Antibody edits against the iron-sulfur cluster assembly protein CyaY

The target is CyaY from Burkholderia cenocepacia: MSDTEYLARAEAVLAAVERTVDVANDGDHDIDLERNGSVLTLTFENGSKIIVNLQPPMKEVWIAAKAGGFHYRFIDGEWRDTRTGTEFFSALTDYATQQAGLPITFSA

The starting antibody Fv, numbered sequentially along VH and along VL: VH: QVQLVQSGAEVKKPGASVKVSCKASGYTFTDYAHHWVRQAPGQGLEWMGYILPLVGLIKYNEKFRGKATMTSDTSASTAYMELSSLRSDDTAVYYCARALGFSDVAAYWGQGTTVTVSS VL: DIVMTQSPSTLSASVGDRVTITCKASQDIIGYLAWYQQKPGKAPKLLISDATSLQSGVPSRFSGSGSGTEFTLTISSLQPDDFATYFCQQYFTIPYTFGQGTKLEIK

Predicted complex (target, then binder):
């Protein structure tokens, strides 16, 4: 995957996360969203955070959450955890639901 | 520009404890994992754990759980490691290191802190 | 724990030689492998991350290759500054284990 293709696909991930949070905040959520370059920070009402970060040198997207640090590569049309194979948005859904204490579903 | 400056050498008796500090500069301290790695005299490197303050994540090598306690003071941009119930085989150089990005790989290293435990 | 086995343990070489150091993981680590250089009394220095990615400021004579379970560090033309001990490290799963090291000595 070229650097240009990586960036386009990885920026789409950040955009999808932002859209889900915006929609959730129209409902029952109050999630603070802060973007600083390639770093997206979600802050939940209990003060806990999730960070989604782009890693261009490795062509990865990373999640840092209370559950741990996780790395994703684009494989067969999806962002997959390099260790477990878990799909990115499904994993983020699980981590964010746990930290928010209220269901939130992320999708592409 | 990224710098990690560790506290000075320590000489301790068996049963004592020691707290090693690692002061960071040149970056936003809370945004990166900080590893602790030890090297006993004439030996290889041994990973002890990391702390990522921004999300409250701490991971230990199970070998050092109960021996080592990693903490941080974000207002001082400083990581700490406390070793308890020191034994002679805890004699080593202890390094702190900052991860590359949010990576688990240690990219920027402190100068090391020699801890000597002698009876 | 993932065991990282380096070979050789000691390597004698002359300035200008091509040098290869190998690192074998006891299980598949994909490409989560780093190479470090360490000189006596100094902290380790990161040379290569992700098996192949050369760190900024590291001379281009250093290169890394491999994936899965077998990895190599190559120095294409050995310089006097390169006499040191080299370590590989996996960071696929905790604990993040190091190889035992390869001491590169002047012949």

Every structure and binding outcome here comes from prediction, and none from measurement.

1. The first mutant is VH Phe102→Ser / VH Asp104→Glu / VL Tyr32→His. In the starting template, Phe102 lies against target Val39, Ile51, Asn53 and Trp62, Asp104 forms a salt bridge with target Arg83, and Tyr32 hydrogen-bonds to target Glu60, His71 and Thr82. The mutant ranks far worse. It cannot be placed reliably on the target, perhaps for want of the large aromatic rings, though no edit is isolated.

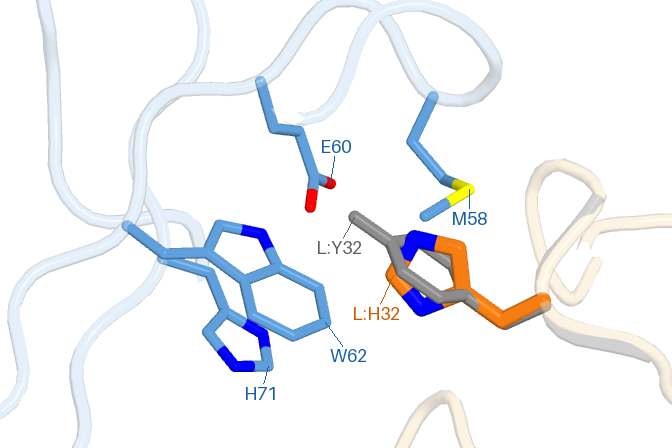
VL Tyr32→His near target Met58, Glu60, Trp62 and His71, with the old binder overlaid on the new pose (old side chain gray, new orange, target blue). Dashes in these pictures mark polar contacts in a single prediction; a bond that most other predictions lack is treated as absent in the text.

2. In VH Leu54→Trp / VH Asp104→Trp / VL Ile30→Ser, the original leucine contacts target Lys49 and Ile51, the aspartate pairs with Arg83, and the isoleucine grazes Arg73 and Thr82. The predicted effect is strongly negative. No dependable pose emerges, and either tryptophan bulk or the lost salt bridge could contribute.

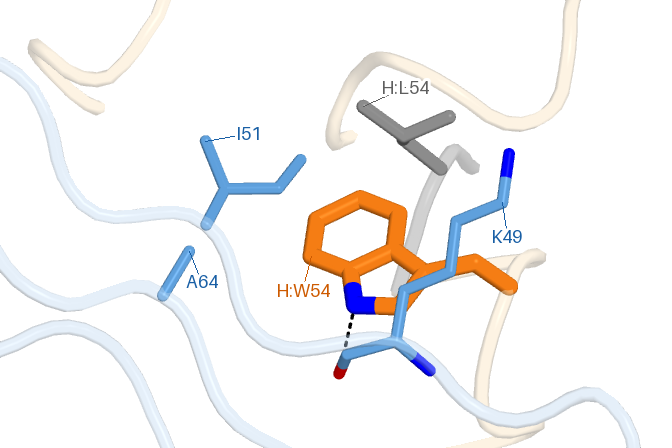
VH Leu54→Trp beside target Lys49, Ile51 and Ala64.

3. Next comes VH Val55→Leu / VL Tyr32→Val / VL Asp50→Leu. Val55 sits against target Lys49, Ile51, Ala64 and Ala65, Tyr32 bonds to target Glu60, His71 and Thr82, and Asp50 touches target Met58. Predicted affinity hardly moves, and the template stays. The pose shifts: Leu55 keeps its neighbors except Lys49, and both new VL residues meet target Arg83. Added VH contacts with target Lys66 and Ala67 may offset the losses.

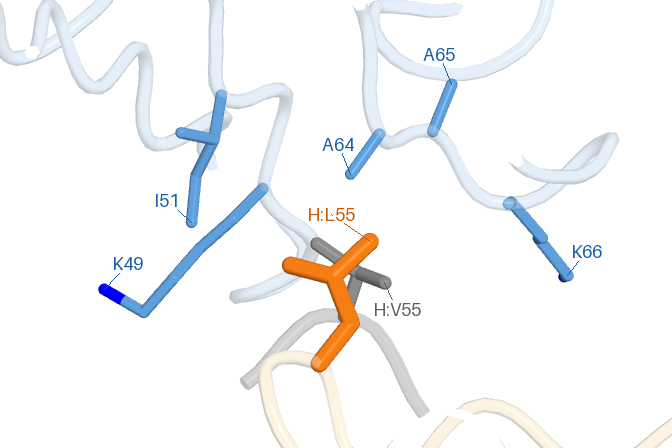
VH Val55→Leu among target Lys49, Ile51, Ala64, Ala65 and Lys66.

4. VH Leu54→Gln alters the CDR-H2 residue resting on target Lys49 and Ile51. The mutant ranks better and becomes the template. Gln54 retains only Ile51, while VL Tyr32 trades target His71 for Arg83 and VL Asp50 leaves target Met58. These contacts do not explain the gain.

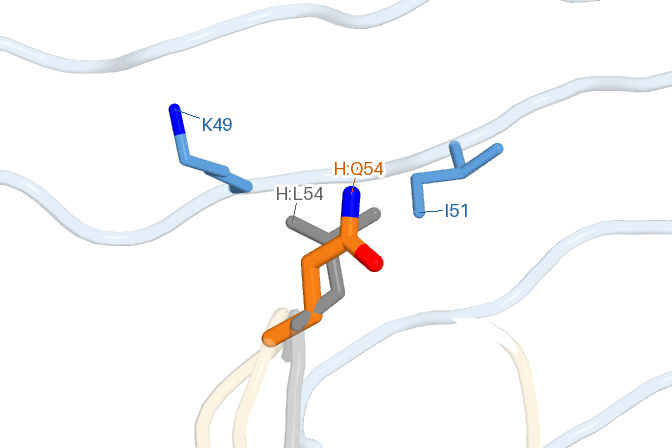
VH Leu54→Gln beside target Lys49 and Ile51.

5. VH Phe102→Gly removes a CDR-H3 ring that now touches target Asn53 and Trp62. This is computed to be highly unfavorable. The complex has no trustworthy pose, suggesting that the ring helps seat the antibody on the target's strands. Glycine may also loosen the loop.

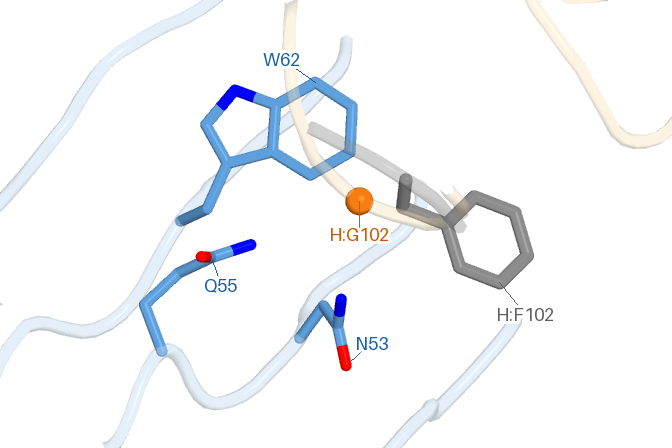
VH Phe102→Gly near target Asn53, Gln55 and Trp62, with the old binder overlaid on the new pose.

6. VH Val55→Phe changes the residue lying against target Lys49, Ile51, Ala64 and Ala65. Predicted affinity falls sharply. The placement becomes uncertain, probably because a site that fits valine has too little room for a ring.

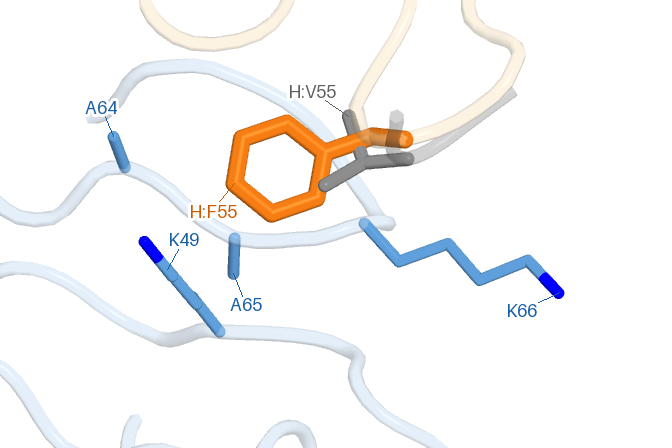
VH Val55→Phe near target Lys49, Ala64, Ala65 and Lys66, with the old binder overlaid on the new pose.

7. In VH Gln54→Leu / VH Ser103→Phe / VL Ile30→Asp, the outgoing glutamine touches target Ile51, the serine skims Trp62 and His71, and the isoleucine meets Arg83. The predicted effect is positive, and all three edits enter the template. Phe103 spreads over target Trp62, Ile63, Ala64, Gly69 and His71, Asp30 forms a salt bridge with target Arg73, and the restored Leu54 regains target Lys49. The ring plausibly covers surface that serine leaves open, but this mutant cannot apportion credit.

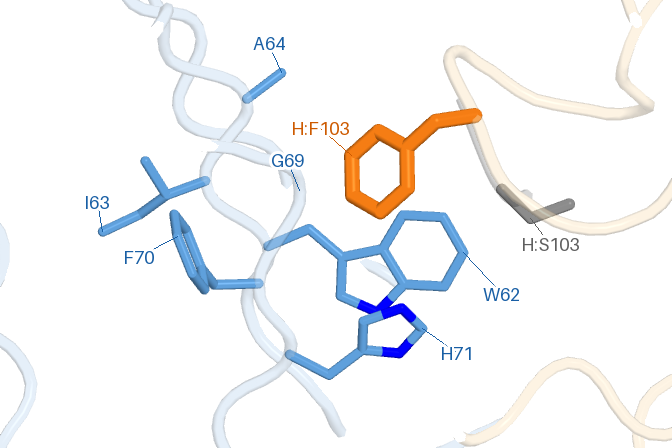
VH Ser103→Phe among target Trp62, Ile63, Ala64, Gly69, Phe70 and His71, with the old binder overlaid on the new pose.

8. VH Val55→Phe / VH Asp104→Val replaces the valine beside target Lys49, Ile51, Ala64 and Ala65, and an aspartate now hydrogen-bonded to target His71. The pair is expected to hurt greatly. No reliable pose results. Crowding at VH position 55 may suffice, as in mutant 6, so the role of Val104 is unknown.

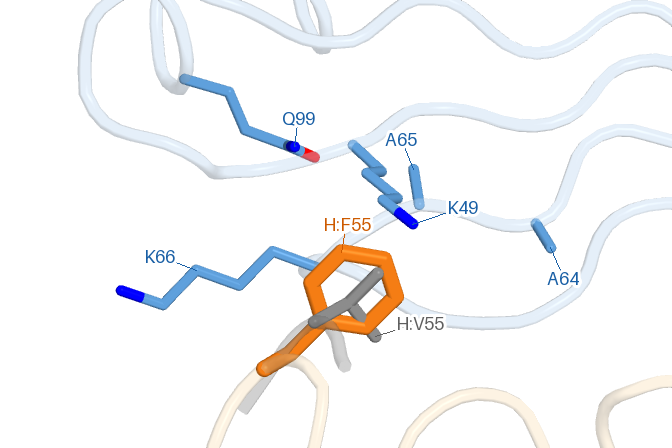
VH Val55→Phe near target Lys49, Ala64, Ala65, Lys66 and Gln99, with the old binder overlaid on the new pose.

9. Consider VH Val55→Trp / VH Leu57→Ala / VH Phe102→Thr. Val55 occupies the same site, Leu57 covers target Gly68, and Phe102 contacts target Val39, Ile51 and Asn53. This mutant ranks much worse. In a shifted pose, Trp55 bonds to the backbone of target Lys49, Ala57 has no stable partner, and Thr102 meets target Ala64. VH Leu54 loses target Lys49 and Ile51, so the new contacts seem to come at the expense of the original fit.

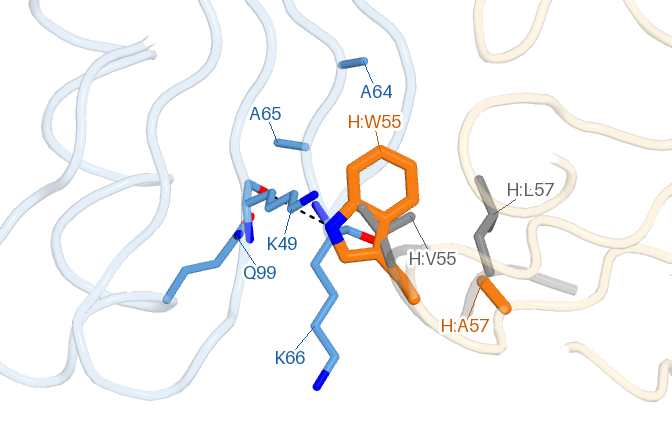
VH Val55→Trp / VH Leu57→Ala near target Lys49, Ala64, Ala65, Lys66 and Gln99, with the old binder overlaid on the new pose.

10. VH Gly101→Asp / VL Thr93→Asp changes residues in CDR-H3 and CDR-L3 that have no lasting target contact. Predicted affinity rises, and both edits are kept. Asp101 hydrogen-bonds to target Gln55, while Asp93 has no stable partner in this structure. The added bond or a stiffer loop could contribute, although the edits are not separated.

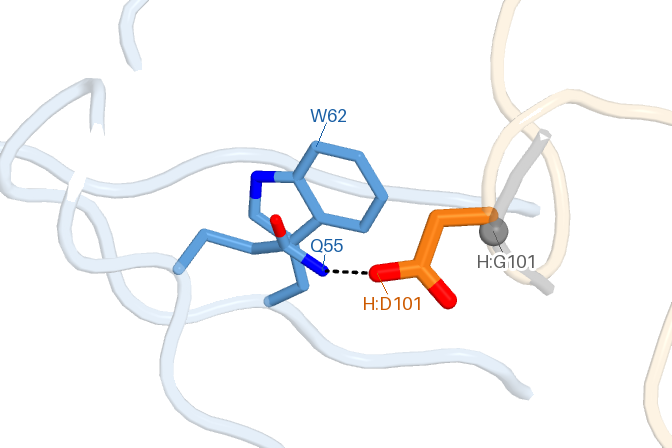
VH Gly101→Asp beside target Gln55 and Trp62.

11. VL Asp30→Val replaces the CDR-L1 residue salt-bridged to target Arg73. The edit is computed to be favorable and joins the template. Val30 only brushes target Arg73 and Thr82, but VH Val55 gains a backbone hydrogen bond with target Lys66, VH Phe103 reaches target Phe70, and VL Tyr32 settles against target Glu60. An exposed salt bridge may be worth less than a closer fit elsewhere.

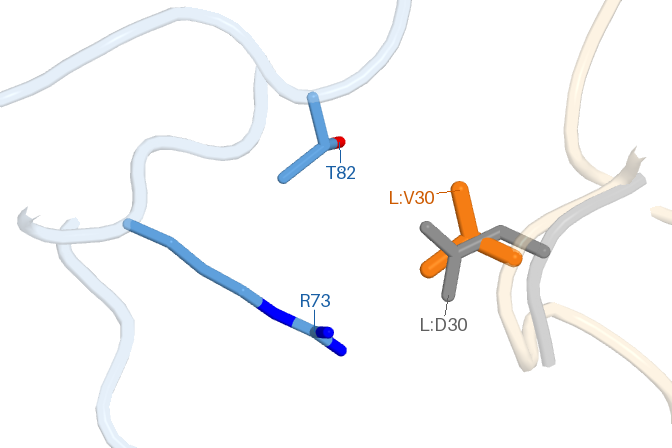
VL Asp30→Val beside target Arg73 and Thr82.

12. In VH Leu54→Tyr / VH Asp104→Met / VL Phe92→His, the old leucine touches target Lys49 and Ile51, the aspartate Trp62, and the phenylalanine Arg83. The predicted effect is large and negative. The replacements keep those partners, with Tyr54 adding target Thr41 and Met104 adding target His71. However, VH Val55 and VH Lys59 lose their hydrogen bonds to the backbone of target Lys66 and Ala67, which may outweigh the additions.

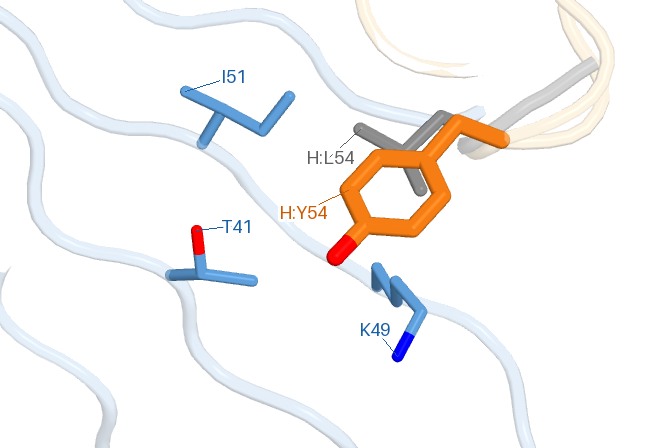
VH Leu54→Tyr beside target Thr41, Lys49 and Ile51.

13. VH Leu54→Tyr now comes alone, again replacing the leucine on target Lys49 and Ile51. It ranks about level with the template and is not adopted. Tyr54 keeps both partners. The drop in mutant 12 therefore probably stems from VH Met104, VL His92 or the combination of edits.

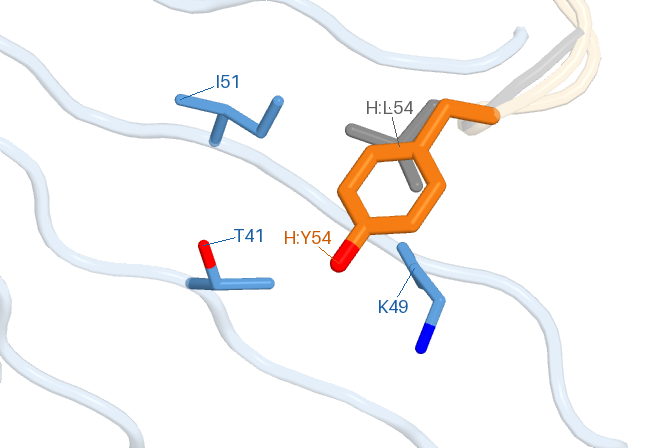
VH Leu54→Tyr with target Thr41, Lys49 and Ile51.

14. The next mutant is VH Phe103→Ser / VL Asp93→Thr. Phe103 spans target Trp62 to Ala64 and Gly69 to His71, and Asp93 forms a salt bridge with target Arg83 in the current template. Predicted affinity falls steeply. Ser103 holds only target Trp62, and Thr93 scarcely reaches Arg83. Losing the ring, the charge pair or both is the likely cause.

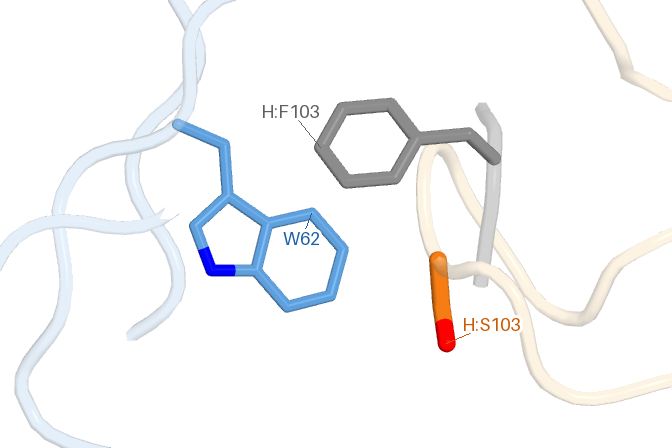
VH Phe103→Ser beside target Trp62, with the old binder overlaid on the new pose.

15. VH Leu57→Asn / VL Asp93→Tyr exchanges the leucine over target Gly68 and the aspartate paired with target Arg83. Together they are computed to be very unfavorable. Asn57 bonds to the backbone of target Lys66, but VH Val55 and VH Lys59 lose their bonds to that loop, and Tyr93 only grazes Arg83. The salt bridge is lost here as in mutant 14, hinting that it matters.

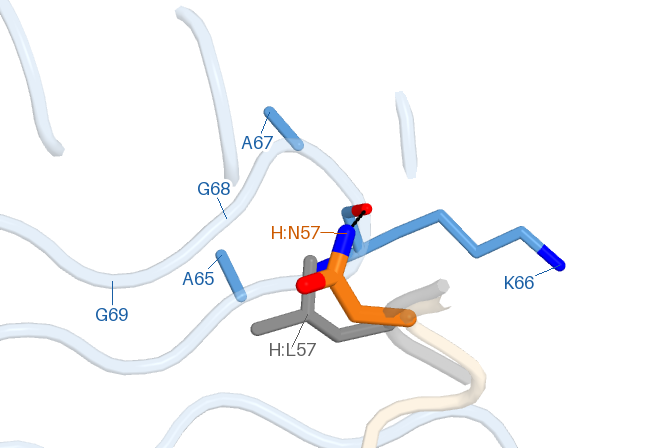
VH Leu57→Asn along target Ala65, Lys66, Ala67, Gly68 and Gly69.

16. VH Phe102→Gly is applied to the current template, where the ring contacts target Val39, Ile51 and Asn53. The mutant ranks worse. Gly102 makes no lasting contact, and VH Asp101 loses its bond to target Gln55. The penalty is milder than in mutant 5, possibly because VH Phe103 now helps hold the loop in place.

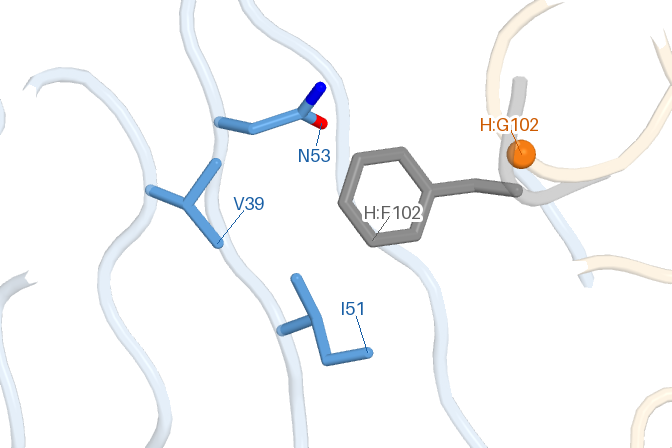
VH Phe102→Gly beside target Val39, Ile51 and Asn53.

17. In VH Leu52→His / VH Phe103→His, the leucine lightly contacts target Ala64, and the phenylalanine covers the strands bearing target Trp62 and His71. The edits are expected to hurt substantially. His52 stays marginal, while His103 hydrogen-bonds to target His71 but loses target Ile63 and Phe70. A smaller, polar ring may suit this patch poorly, though His52 could share the blame.

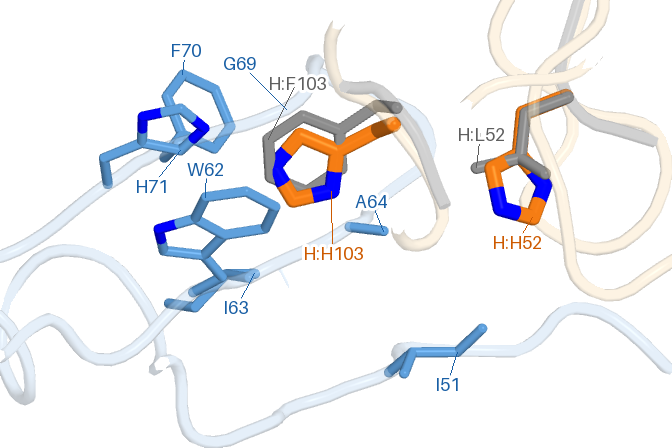
VH Leu52→His / VH Phe103→His among target Ile51, Trp62, Ile63, Ala64, Gly69, Phe70 and His71.

18. Take VH Gly56→Asp / VH Leu57→Asp / VL Asp50→Trp. The glycine skims target Lys66, the leucine covers Gly68, and the aspartate touches Met58. The predicted effect is negative. Both new aspartates keep the old partners and Trp50 adds target Arg73, but VH Val55 loses its backbone bond to target Lys66. Charges that find no salt bridge may be costly in CDR-H2.

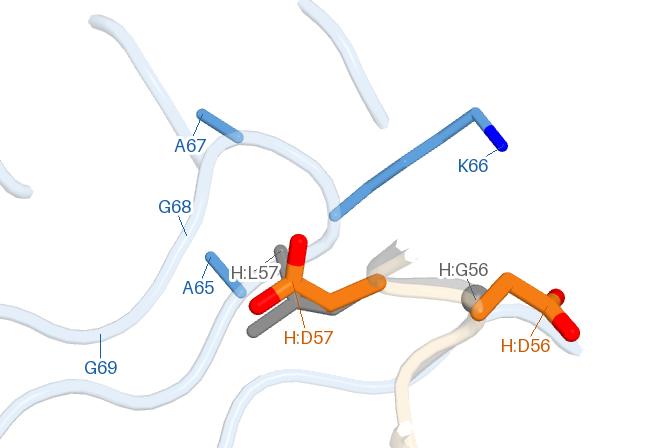
VH Gly56→Asp / VH Leu57→Asp along target Ala65, Lys66, Ala67, Gly68 and Gly69.

19. VH Leu54→Ile / VL Val30→Asn changes the leucine on target Lys49 and Ile51 and the valine brushing target Arg73 and Thr82. Predicted affinity is essentially unchanged, so the template stands. Ile54 keeps only Lys49, while Asn30 makes backbone-mediated hydrogen bonds with Arg73 and Thr82. These may balance the losses, which include the bond from VH Val55 to target Lys66.

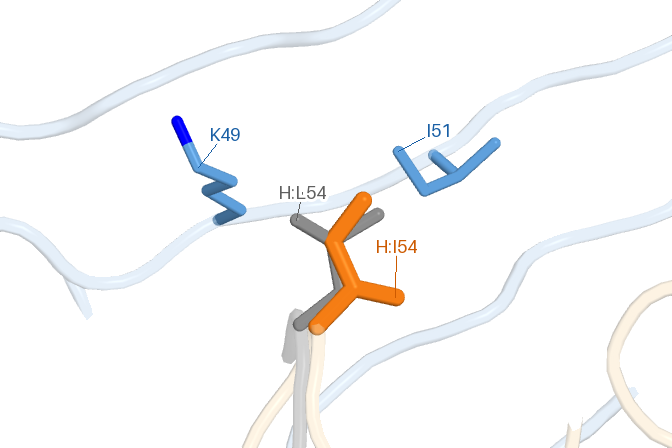
VH Leu54→Ile beside target Lys49 and Ile51.

The best design overall is mutant 11, which ranks far better than the start in the predictions. Its net edits are VH Gly101→Asp / VH Ser103→Phe / VL Ile30→Val / VL Thr93→Asp.

Its sequence is: VH: QVQLVQSGAEVKKPGASVKVSCKASGYTFTDYAHHWVRQAPGQGLEWMGYILPLVGLIKYNEKFRGKATMTSDTSASTAYMELSSLRSDDTAVYYCARALDFFDVAAYWGQGTTVTVSS VL: DIVMTQSPSTLSASVGDRVTITCKASQDIVGYLAWYQQKPGKAPKLLISDATSLQSGVPSRFSGSGSGTEFTLTISSLQPDDFATYFCQQYFDIPYTFGQGTKLEIK

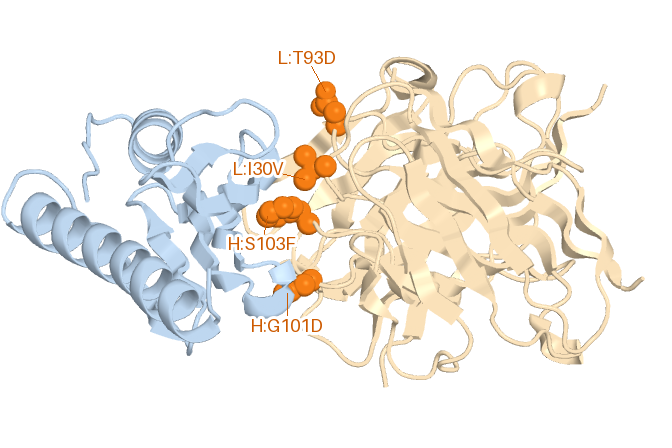
The final complex, with the target pale blue, the binder pale orange and side chains that differ from the start as orange spheres.

Against CyaY, the predictions favor a CDR-H3 that lays hydrophobic rings across the target's strands: VH Phe102 on target Val39, Ile51 and Asn53, and VH Phe103 on the patch around target Trp62 and His71. Single edits support Phe102, whereas Phe103 is supported only by combined ones. In CDR-H2 they favor a compact aliphatic residue at VH 55, leucine at VH 57, and hydrogen bonds to the backbone of target Lys66 and Ala67.

Around this core, the favored design places VH Asp101 by target Gln55, VL Asp93 and VL Phe92 by target Arg83, and VL Tyr32 by target Glu60 and Thr82, although none is tested alone. It also retains VH Asp104, as every mutant that replaces it ranks far worse, always alongside other edits. VH 54 and VL 30 accept both polar and nonpolar side chains. The predictions argue against an aromatic residue at VH 55, against removing either CDR-H3 phenylalanine, and against assuming that an added hydrogen bond or salt bridge improves the interface as a whole.